The target is a PIN domain-containing protein, a member of a family best known as ribonucleases.

Target sequence: MTLILDSEGLAKAVLRDRELTAWLAAARAEDERVVTSAATLVEVIHPRINRPSLDWVLSRVVVEAVTSEVARQAGILLERAGRHGHKYAIDAMLAATALAATGPTTILTSDPEDLAVLCGQSVTIIKV

The starting binder is a helical miniprotein of 63 residues: MTKEERTKLIEEKIKKLEKKGKAGTITFIMVESLLENAKETDNKELRSTYFDKAMDYVRELEQ

Predicted starting complex, target first:
């Protein structure tokens, strides 16, 4: 199984949110992969972020590149959802990353409705 | 089944799984989180999806 963090999931992990810490601990104990998109990371980083905590999280989370293939898939997902503009681009790149992962995937998100539209039924979506 | 009936069923399953030592596993955390999501959403389609997925993972843990 691959666990995928959106911007809020990643930010909560950096803030040592109890729920996200439990998810990360369980994934580590079971050797399950934890992933985010490089685009998601850009959205989370800001000047006042706790850098030691960010480094800790990034030692446990794989940051996947937004390749041309991921970008093309994100565009297709947006078109199918009838969504346009830059507002949904980060979510679409994350959704494309999730759909490209091997095996069962779960996204931890603050906005399950938007990601459900993009991913369909094949990805488990949990609000955090 | 009603929202309340589905909630109670999954809560009973969670208690049984805890007694079997499943607490803290990633699949168990998924069940707990999906149940909380189902209890808190106003979106009927999402709530049904949360309940269905939670039961799928309960069944996986029961195997």
């Amino acid at each position: 199984m691959t666990l995928i963090l959106d911007s809020e999931g990643l930010a909560k992990a950096v803030l040592r949110d109890r729920e996200l810490t439990a998810w990360l601990a369980a994934a580590r104990a079971e050797d399950e992969r934890v992933v985010t998109s490089a685009a998601t990371l850009v959205e989370v980083i800001h000047p006042r972020i706790n850098r030691p905590s960010l480094d800790w999280v990034l030692s446990r989370v794989v940051v996947e590149a937004v390749t041309s293939e991921v970008a093309r898939q994100a565009g297709i997902l947006l078109e199918r959802a009838g969504r346009h503009g830059h507002k949904y681009a980060i979510d679409a790149m994350l959704a494309a990353t999730a759909l490209a992962a091997t095996g069962p995937t779960t996204i931890l998100t603050s906005d399950p409705e938007d990601l459900a539209v993009l991913c369909g039924q094949s990805v488990t979506i949990i609000k955090v | 089944m009603t929202k309340e009936e589905r909630t109670k069923l999954i809560e009973e399953k969670i208690k049984k799984l805890e007694k079997k030592g499943k607490a803290g596993t990633i699949t168990f955390i998924m069940v707990e989180s999906l149940l909380e999501n189902a209890k808190e959403t106003d979106n009927k389609e999402l709530r049904s999806t949360y309940f269905d997925k939670a039961m799928d993972y309960v069944r996986e843990l029961e195997q």

The site spans helices, strands and loops. On one side, the target's helical W23, A26, A27 and E30 lie near its loop residues M1 and E32. On the other are the target strand from T124 to K127 and a helix bearing P112, E113 and A116.

All structures and binding outcomes here are computed predictions, and none has been measured. Each candidate adds mutations to the template, the best binder so far, and is compared with it.

## Candidate 1: S33V/L34I

S33 and L34, in the binder's second helix, both rest against target I126. With S33V/L34I present, the binder's hold is predicted to loosen sharply. No reliable binding pose emerges. Both new side chains branch at the beta carbon, which may suit this helix poorly.

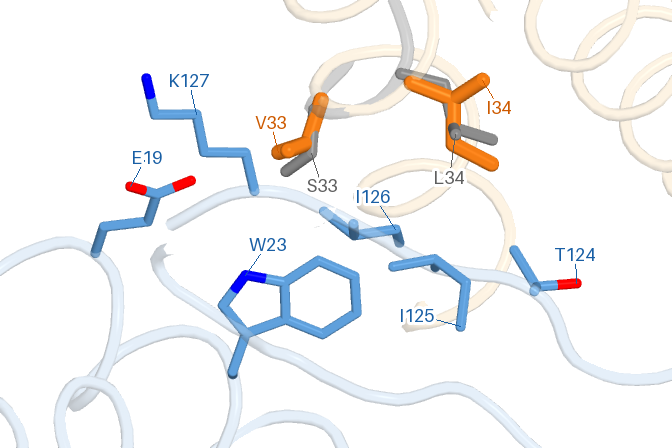
S33V/L34I near target W23 and I126, with old side chains gray, new ones orange and target residues blue. Here and below, any dashes link polar atoms that lie close in one sampled model; only those that persist from model to model count as bonds in the text.

## Candidate 2: T25K/N37D

The binder's loop residue T25 grazes target A26 and E30, while its helical N37 lies against target K127 and hydrogen-bonds to that residue's backbone. In modelled binding, T25K/N37D is severely impaired. The complex cannot be placed with confidence. Aspartate lacks asparagine's hydrogen-bond donor and may forfeit the backbone bond, though the lysine could also contribute.

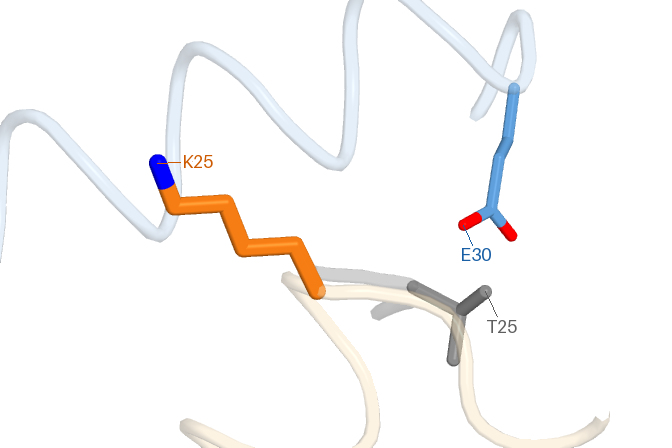
T25K laid onto the template's pose, near target E30.

## Candidate 3: T25Y/S33M

Binder T25 sits at the rim by target A26 and E30, and binder S33 meets target I126. The expected effect of T25Y/S33M is much weaker binding. There is no dependable pose to inspect, but methionine may need more room than serine leaves.

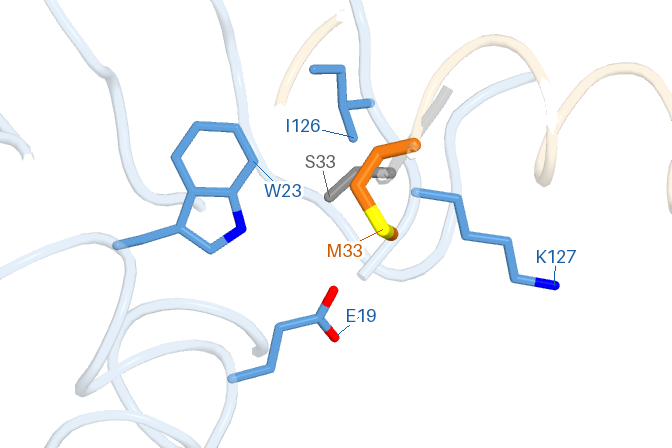
S33M with target E19, W23, I126 and K127.

## Candidate 4: I26N/L34I

I26, early in the binder's second helix, nestles among target M1, W23, A27, E30 and E32, while binder L34 touches target I126. Predicted affinity for I26N/L34I falls far below the template's. The pose is uncertain. A polar amide plausibly makes a poor partner for the target's methionine and tryptophan, although L34I may share the blame.

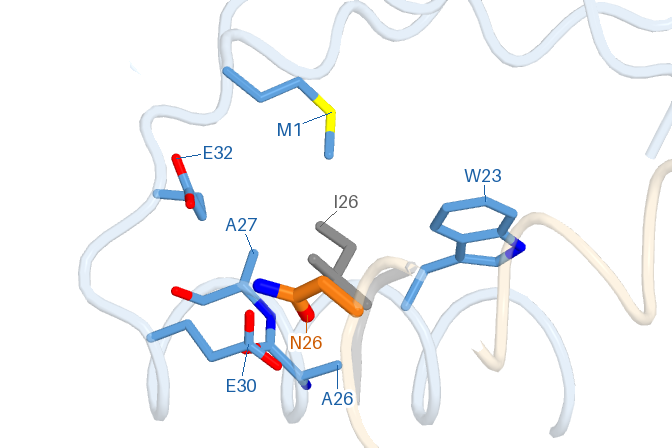
I26N laid onto the template's pose, among target M1, W23, A27 and E30.

## Candidate 5: T25I/M30F

Binder T25 only brushes the target, whereas M30, in the second helix, reaches target M1, W23, T106, T124 and I126. With T25I/M30F in place, the grip is expected to loosen.

Binder I25 now meets target A26 and forms a backbone hydrogen bond to target E30, and F30 keeps methionine's partners. However, binder I26 trades target M1 and A27 for A26, and binder Y57 touches target M1 but loses its bond to T124. The rigid ring may be displacing its neighbours.

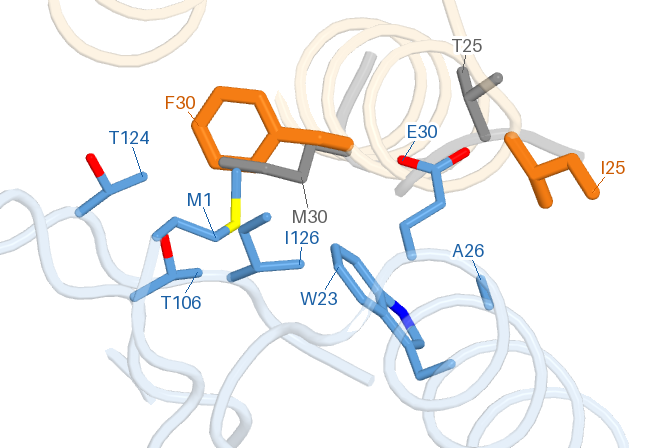
T25I/M30F with target M1, W23, A26, E30 and I126.

## Candidate 6: I26R/K53L

Binder I26 occupies the patch around target M1 and W23, and K53, in the third helix, skims target Q121 and T124. Computed binding of I26R/K53L is badly impaired. No trustworthy pose results, possibly because arginine brings a charge into largely nonpolar surroundings.

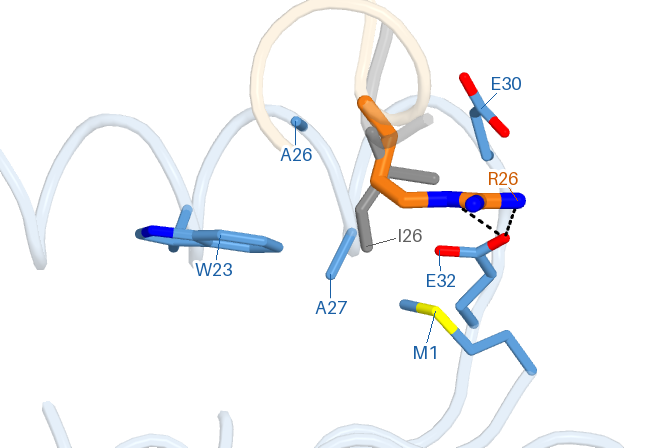
I26R among target M1, W23, E30 and E32.

## Candidate 7: N43W/L46V

Both binder residues engage target E113, the loop's N43 by a hydrogen bond and the third helix's L46 by packing. N43W/L46V is predicted to make binding much weaker. Neither replacement keeps a stable target contact, and binder Y57 loses its bond to target T124. Releasing this end of the interface probably accounts for the decline.

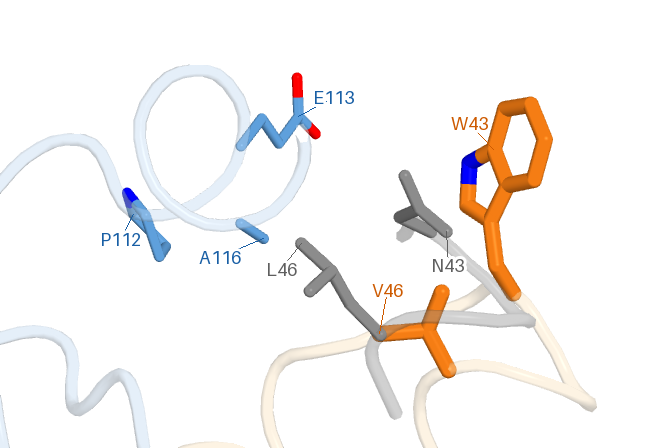
N43W/L46V with target P112, E113 and A116.

## Candidate 8: Y50V/K53L

In the binder's third helix, Y50 lightly touches target P112, I125 and K127, and K53 grazes target Q121 and T124. Estimated affinity for Y50V/K53L drops steeply from the template's.

V50 makes no lasting contact, and L53 only skims target T124. Binder S33 gains a hydrogen bond to target E19, but I26 exchanges target W23 for A26, and N43 and L46 both release target E113. Lightly touching residues may therefore help set the binder's angle.

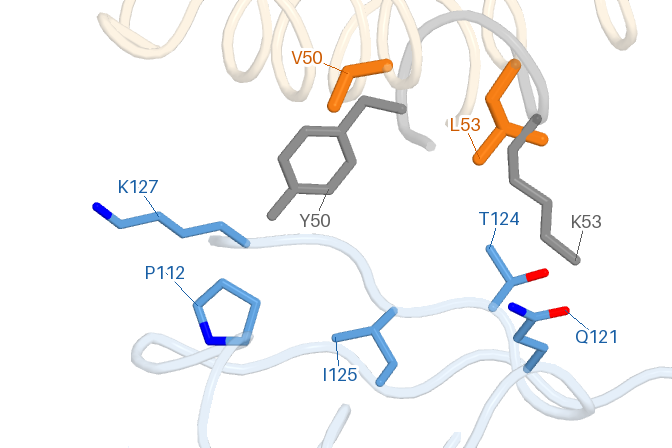
Y50V/K53L with target P112, Q121, T124, I125 and K127.

## Candidate 9: K53I/Y57K

Binder K53 lies near target Q121 and T124, and Y57, a helical turn along, hydrogen-bonds to that threonine. Given K53I/Y57K, the modelled hold slackens greatly. The binder finds no convincing pose. Losing the aromatic ring may matter, as may beta branching at position 53.

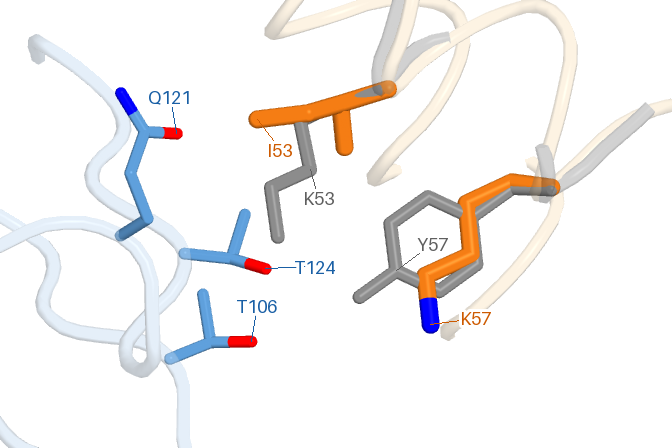
K53I/Y57K laid onto the template's pose, near target T106, Q121 and T124.

## Candidate 10: M30W/N37Y

Binder M30 sits between target W23 and the strand carrying I126, and binder N37 bonds to the backbone of target K127. Binding-wise, M30W/N37Y is predicted to be heavily impaired. Its placement is unresolved, but two bulky rings could keep the helix from settling onto the target.

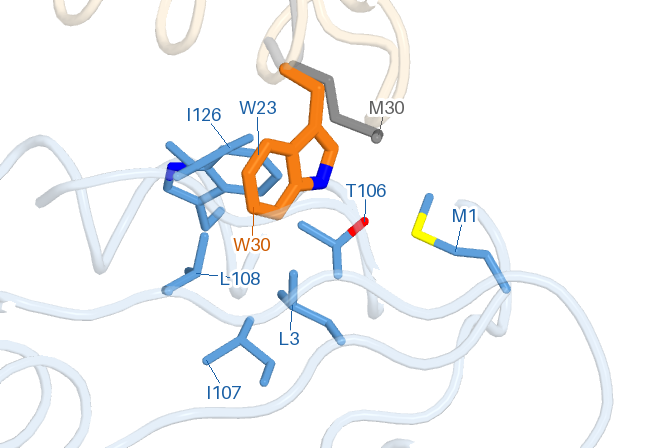
M30W laid onto the template's pose, among target M1, L3, W23, T106 and I126.

## Candidate 11: K22F/S33A

The binder's loop residue K22 has no persistent target contact, while its S33 touches target I126. The expected effect of K22F/S33A is binding that is neither stronger nor weaker, so the starting design remains the template. F22 stays unengaged, and A33 meets target W23 as well as I126. The serine hydroxyl appears dispensable.

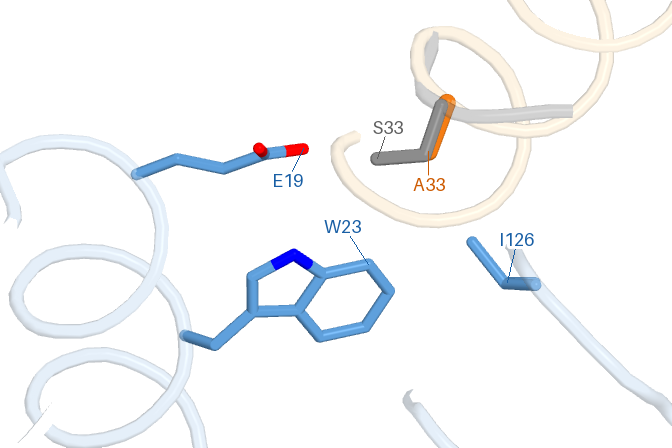
S33A with target E19, W23 and I126.

## Candidate 12: G24E/K53A

G24, in a binder loop, brushes target A26 and E30, and binder K53 skims target Q121 and T124. Predicted affinity for G24E/K53A is far below the template's. E24 grazes target E30, and A53 has no steady partner. Repulsion between the glutamates, loss of glycine's backbone freedom or loss of lysine's reach could each contribute.

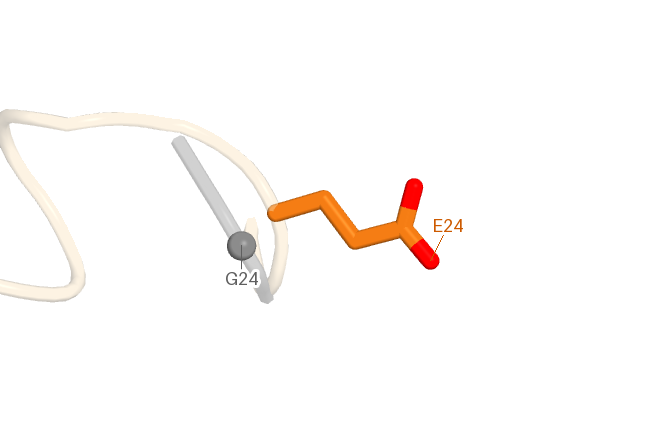
G24E, with no target residue close enough to be drawn.

## Candidate 13: G24L/I29V

Binder G24 borders target A26 and E30, and I29, in the second helix, leans on target W23. With G24L/I29V present, the hold is expected to loosen greatly. L24 just reaches target E30, and V29 retains target W23. Binder I26 gains target A26, while N43 loses its bond to target E113. These modest shifts hardly explain so large a decline, so perhaps the loop needs glycine.

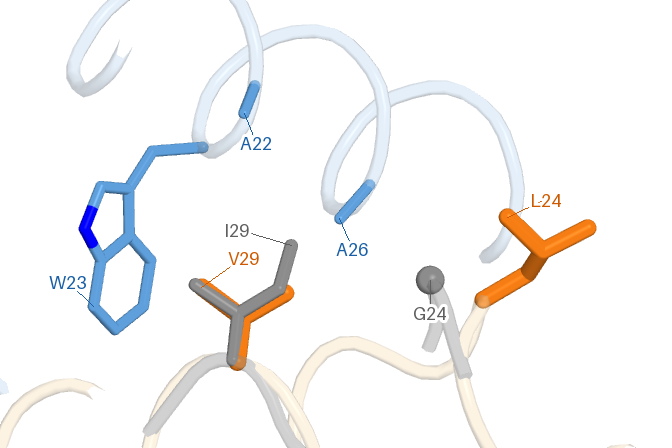
G24L/I29V with target A22, W23 and A26.

## Candidate 14: I26Q/Y50W

Binder I26 contacts target M1, W23, A27, E30 and E32, while binder Y50 skirts target P112, I125 and K127. In computed binding, I26Q/Y50W is severely impaired.

W50 settles against target P112 and hydrogen-bonds to the backbone of I125. Q26 keeps its backbone bond to target E30 but packs against only target M1 and E32. Lost nonpolar contact at position 26 seems to outweigh anything the tryptophan adds.

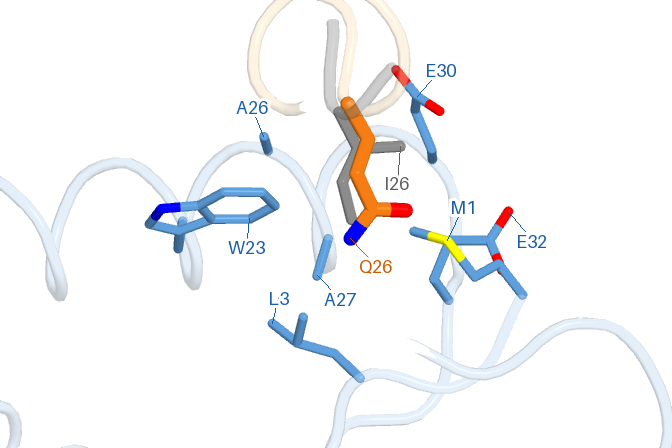
I26Q among target M1, W23, A27, E30 and E32.

## Candidate 15: L34Q/N43K

Binder L34 covers target I126, and binder N43 hydrogen-bonds to target E113. The predicted effect of L34Q/N43K is much weaker binding. No credible pose is found. Lysine could in principle pair with the glutamate, but any such gain may be outweighed by placing polar glutamine against isoleucine.

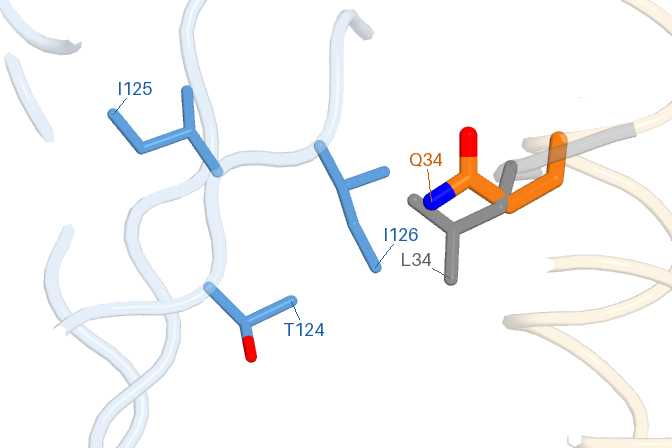
L34Q beside target T124, I125 and I126.

## Candidate 16: I26L/Y57F

Binder I26 fills the patch beside target M1 and W23, and binder Y57 hydrogen-bonds to target T124. Predicted affinity for I26L/Y57F rises far above the template's, and this candidate becomes the new template.

L26 contacts target M1, W23, A26 and E32 and preserves the backbone bond to E30. F57, lacking the hydroxyl, merely grazes target T124. Leucine stays hydrophobic while favoring a helix more than isoleucine does, which may improve the fit, but neither mutation can be credited alone.

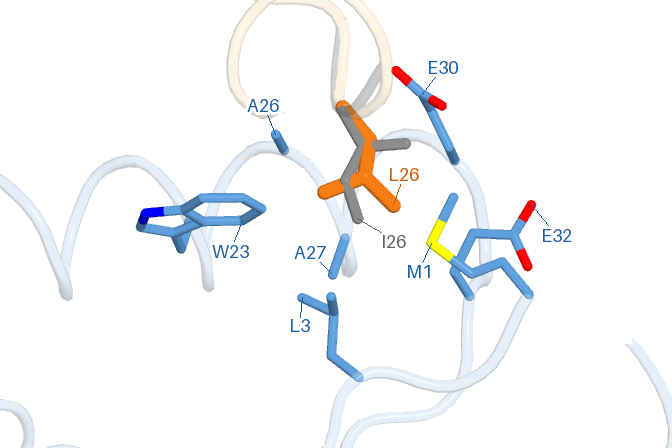
I26L among target M1, W23, A26, E30 and E32.

## Candidate 17: M30A/L46M

In the new template, binder M30 touches target M1, W23, T106 and I126, and binder L46 meets target P112 and E113. With M30A/L46M added, the hold is predicted to tighten, and both mutations join the template.

A30 touches only target W23, while M46 keeps leucine's partners and also reaches target A116. Binder K53 now packs against target T124, and F57 against target M1. A smaller central residue may let the helices seat better, or methionine's reach may supply the gain.

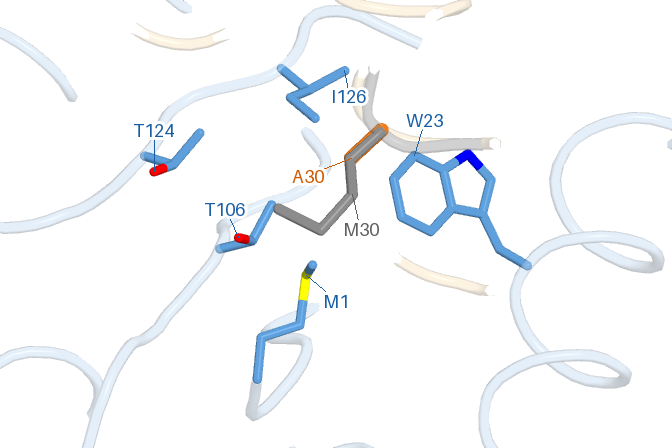
M30A with target M1, W23, T106, T124 and I126.

## Candidate 18: T27I/L34V

In the binder's second helix, T27 brushes target M1, and L34 now rests on target T124 and I126. Modelled binding of T27I/L34V is impaired, so the template stands. I27 packs against target M1, but V34 keeps only target I126, which binder S33 no longer touches. Valine probably covers the strand less well than leucine.

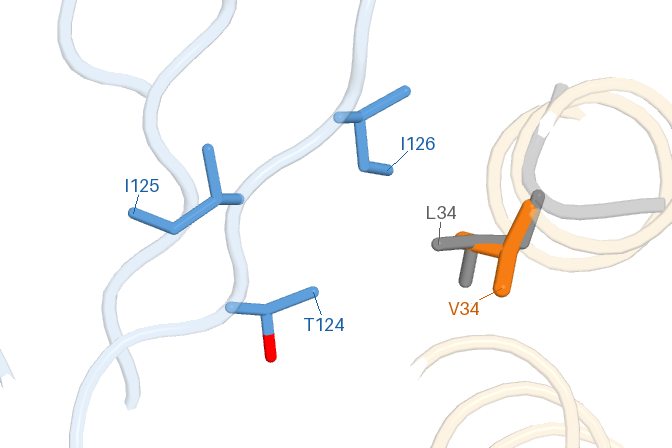
L34V beside target T124, I125 and I126.

## Candidate 19: L26V/Y50R

The template's L26 contacts target M1, L3, W23, A26, A27 and E32, while its Y50 skims target P112, I125 and K127. L26V/Y50R is expected to make binding much weaker and is not carried forward.

V26 retains all of leucine's partners, and both it and binder T25 pack against target E30. R50 only grazes target P112, binder N43 loses its bond to target E113, and M46 leaves target P112 and A116. The losses cluster near the arginine, though valine's beta branching may also cost something.

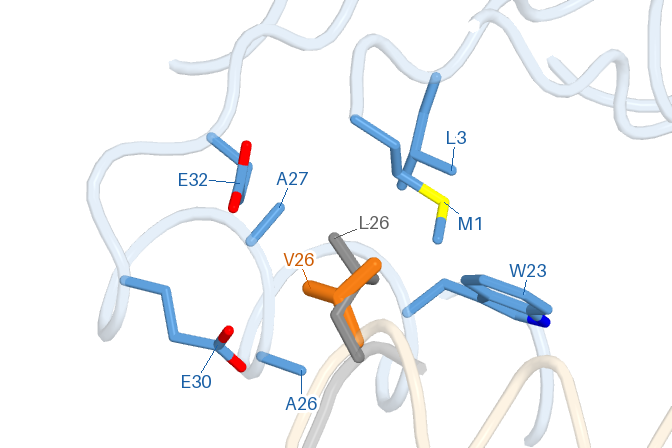
L26V among target M1, L3, W23, A26, A27 and E30.

## The resulting design

Candidate 17 is the best overall. It carries I26L/M30A/L46M/Y57F, has a confidently modelled interface and is predicted to bind far better than the start.

Final sequence: MTKEERTKLIEEKIKKLEKKGKAGTLTFIAVESLLENAKETDNKEMRSTYFDKAMDFVRELEQ

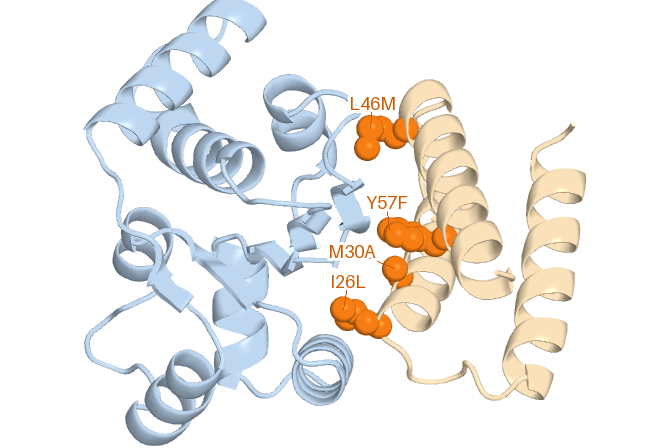
The whole final complex, with the target pale blue, the binder pale orange and the side chains of I26L/M30A/L46M/Y57F as orange spheres.

## What this target wants

Because mutations come in pairs, each positional preference is an inference. The predictions favor a nonpolar face on the binder's second helix. Leucine at 26 fills the patch around target M1, L3 and W23, with a backbone bond to target E30, while isoleucine at 29 and alanine at 30 flank target W23. Along the target strand, they favor serine or alanine at binder position 33, leucine at 34 over target T124 and I126, and asparagine at 37 for the backbone of target K127.

Further along the binder, they favor asparagine at 43 to bond with target E113 and methionine at 46 to span target P112, E113 and A116. Lysine at 53 lies on target T124 and bonds to the backbone of Q121, and phenylalanine at 57 meets target M1 and T124.

The predictions argue against polar or charged residues at binder position 26, aromatic bulk at 30, larger side chains at 33, and beta-branched or polar ones at 34. Every candidate that replaces binder G24, T25, Y50 or K53 also fares worse, so a light contact is no assurance that a position is free to change.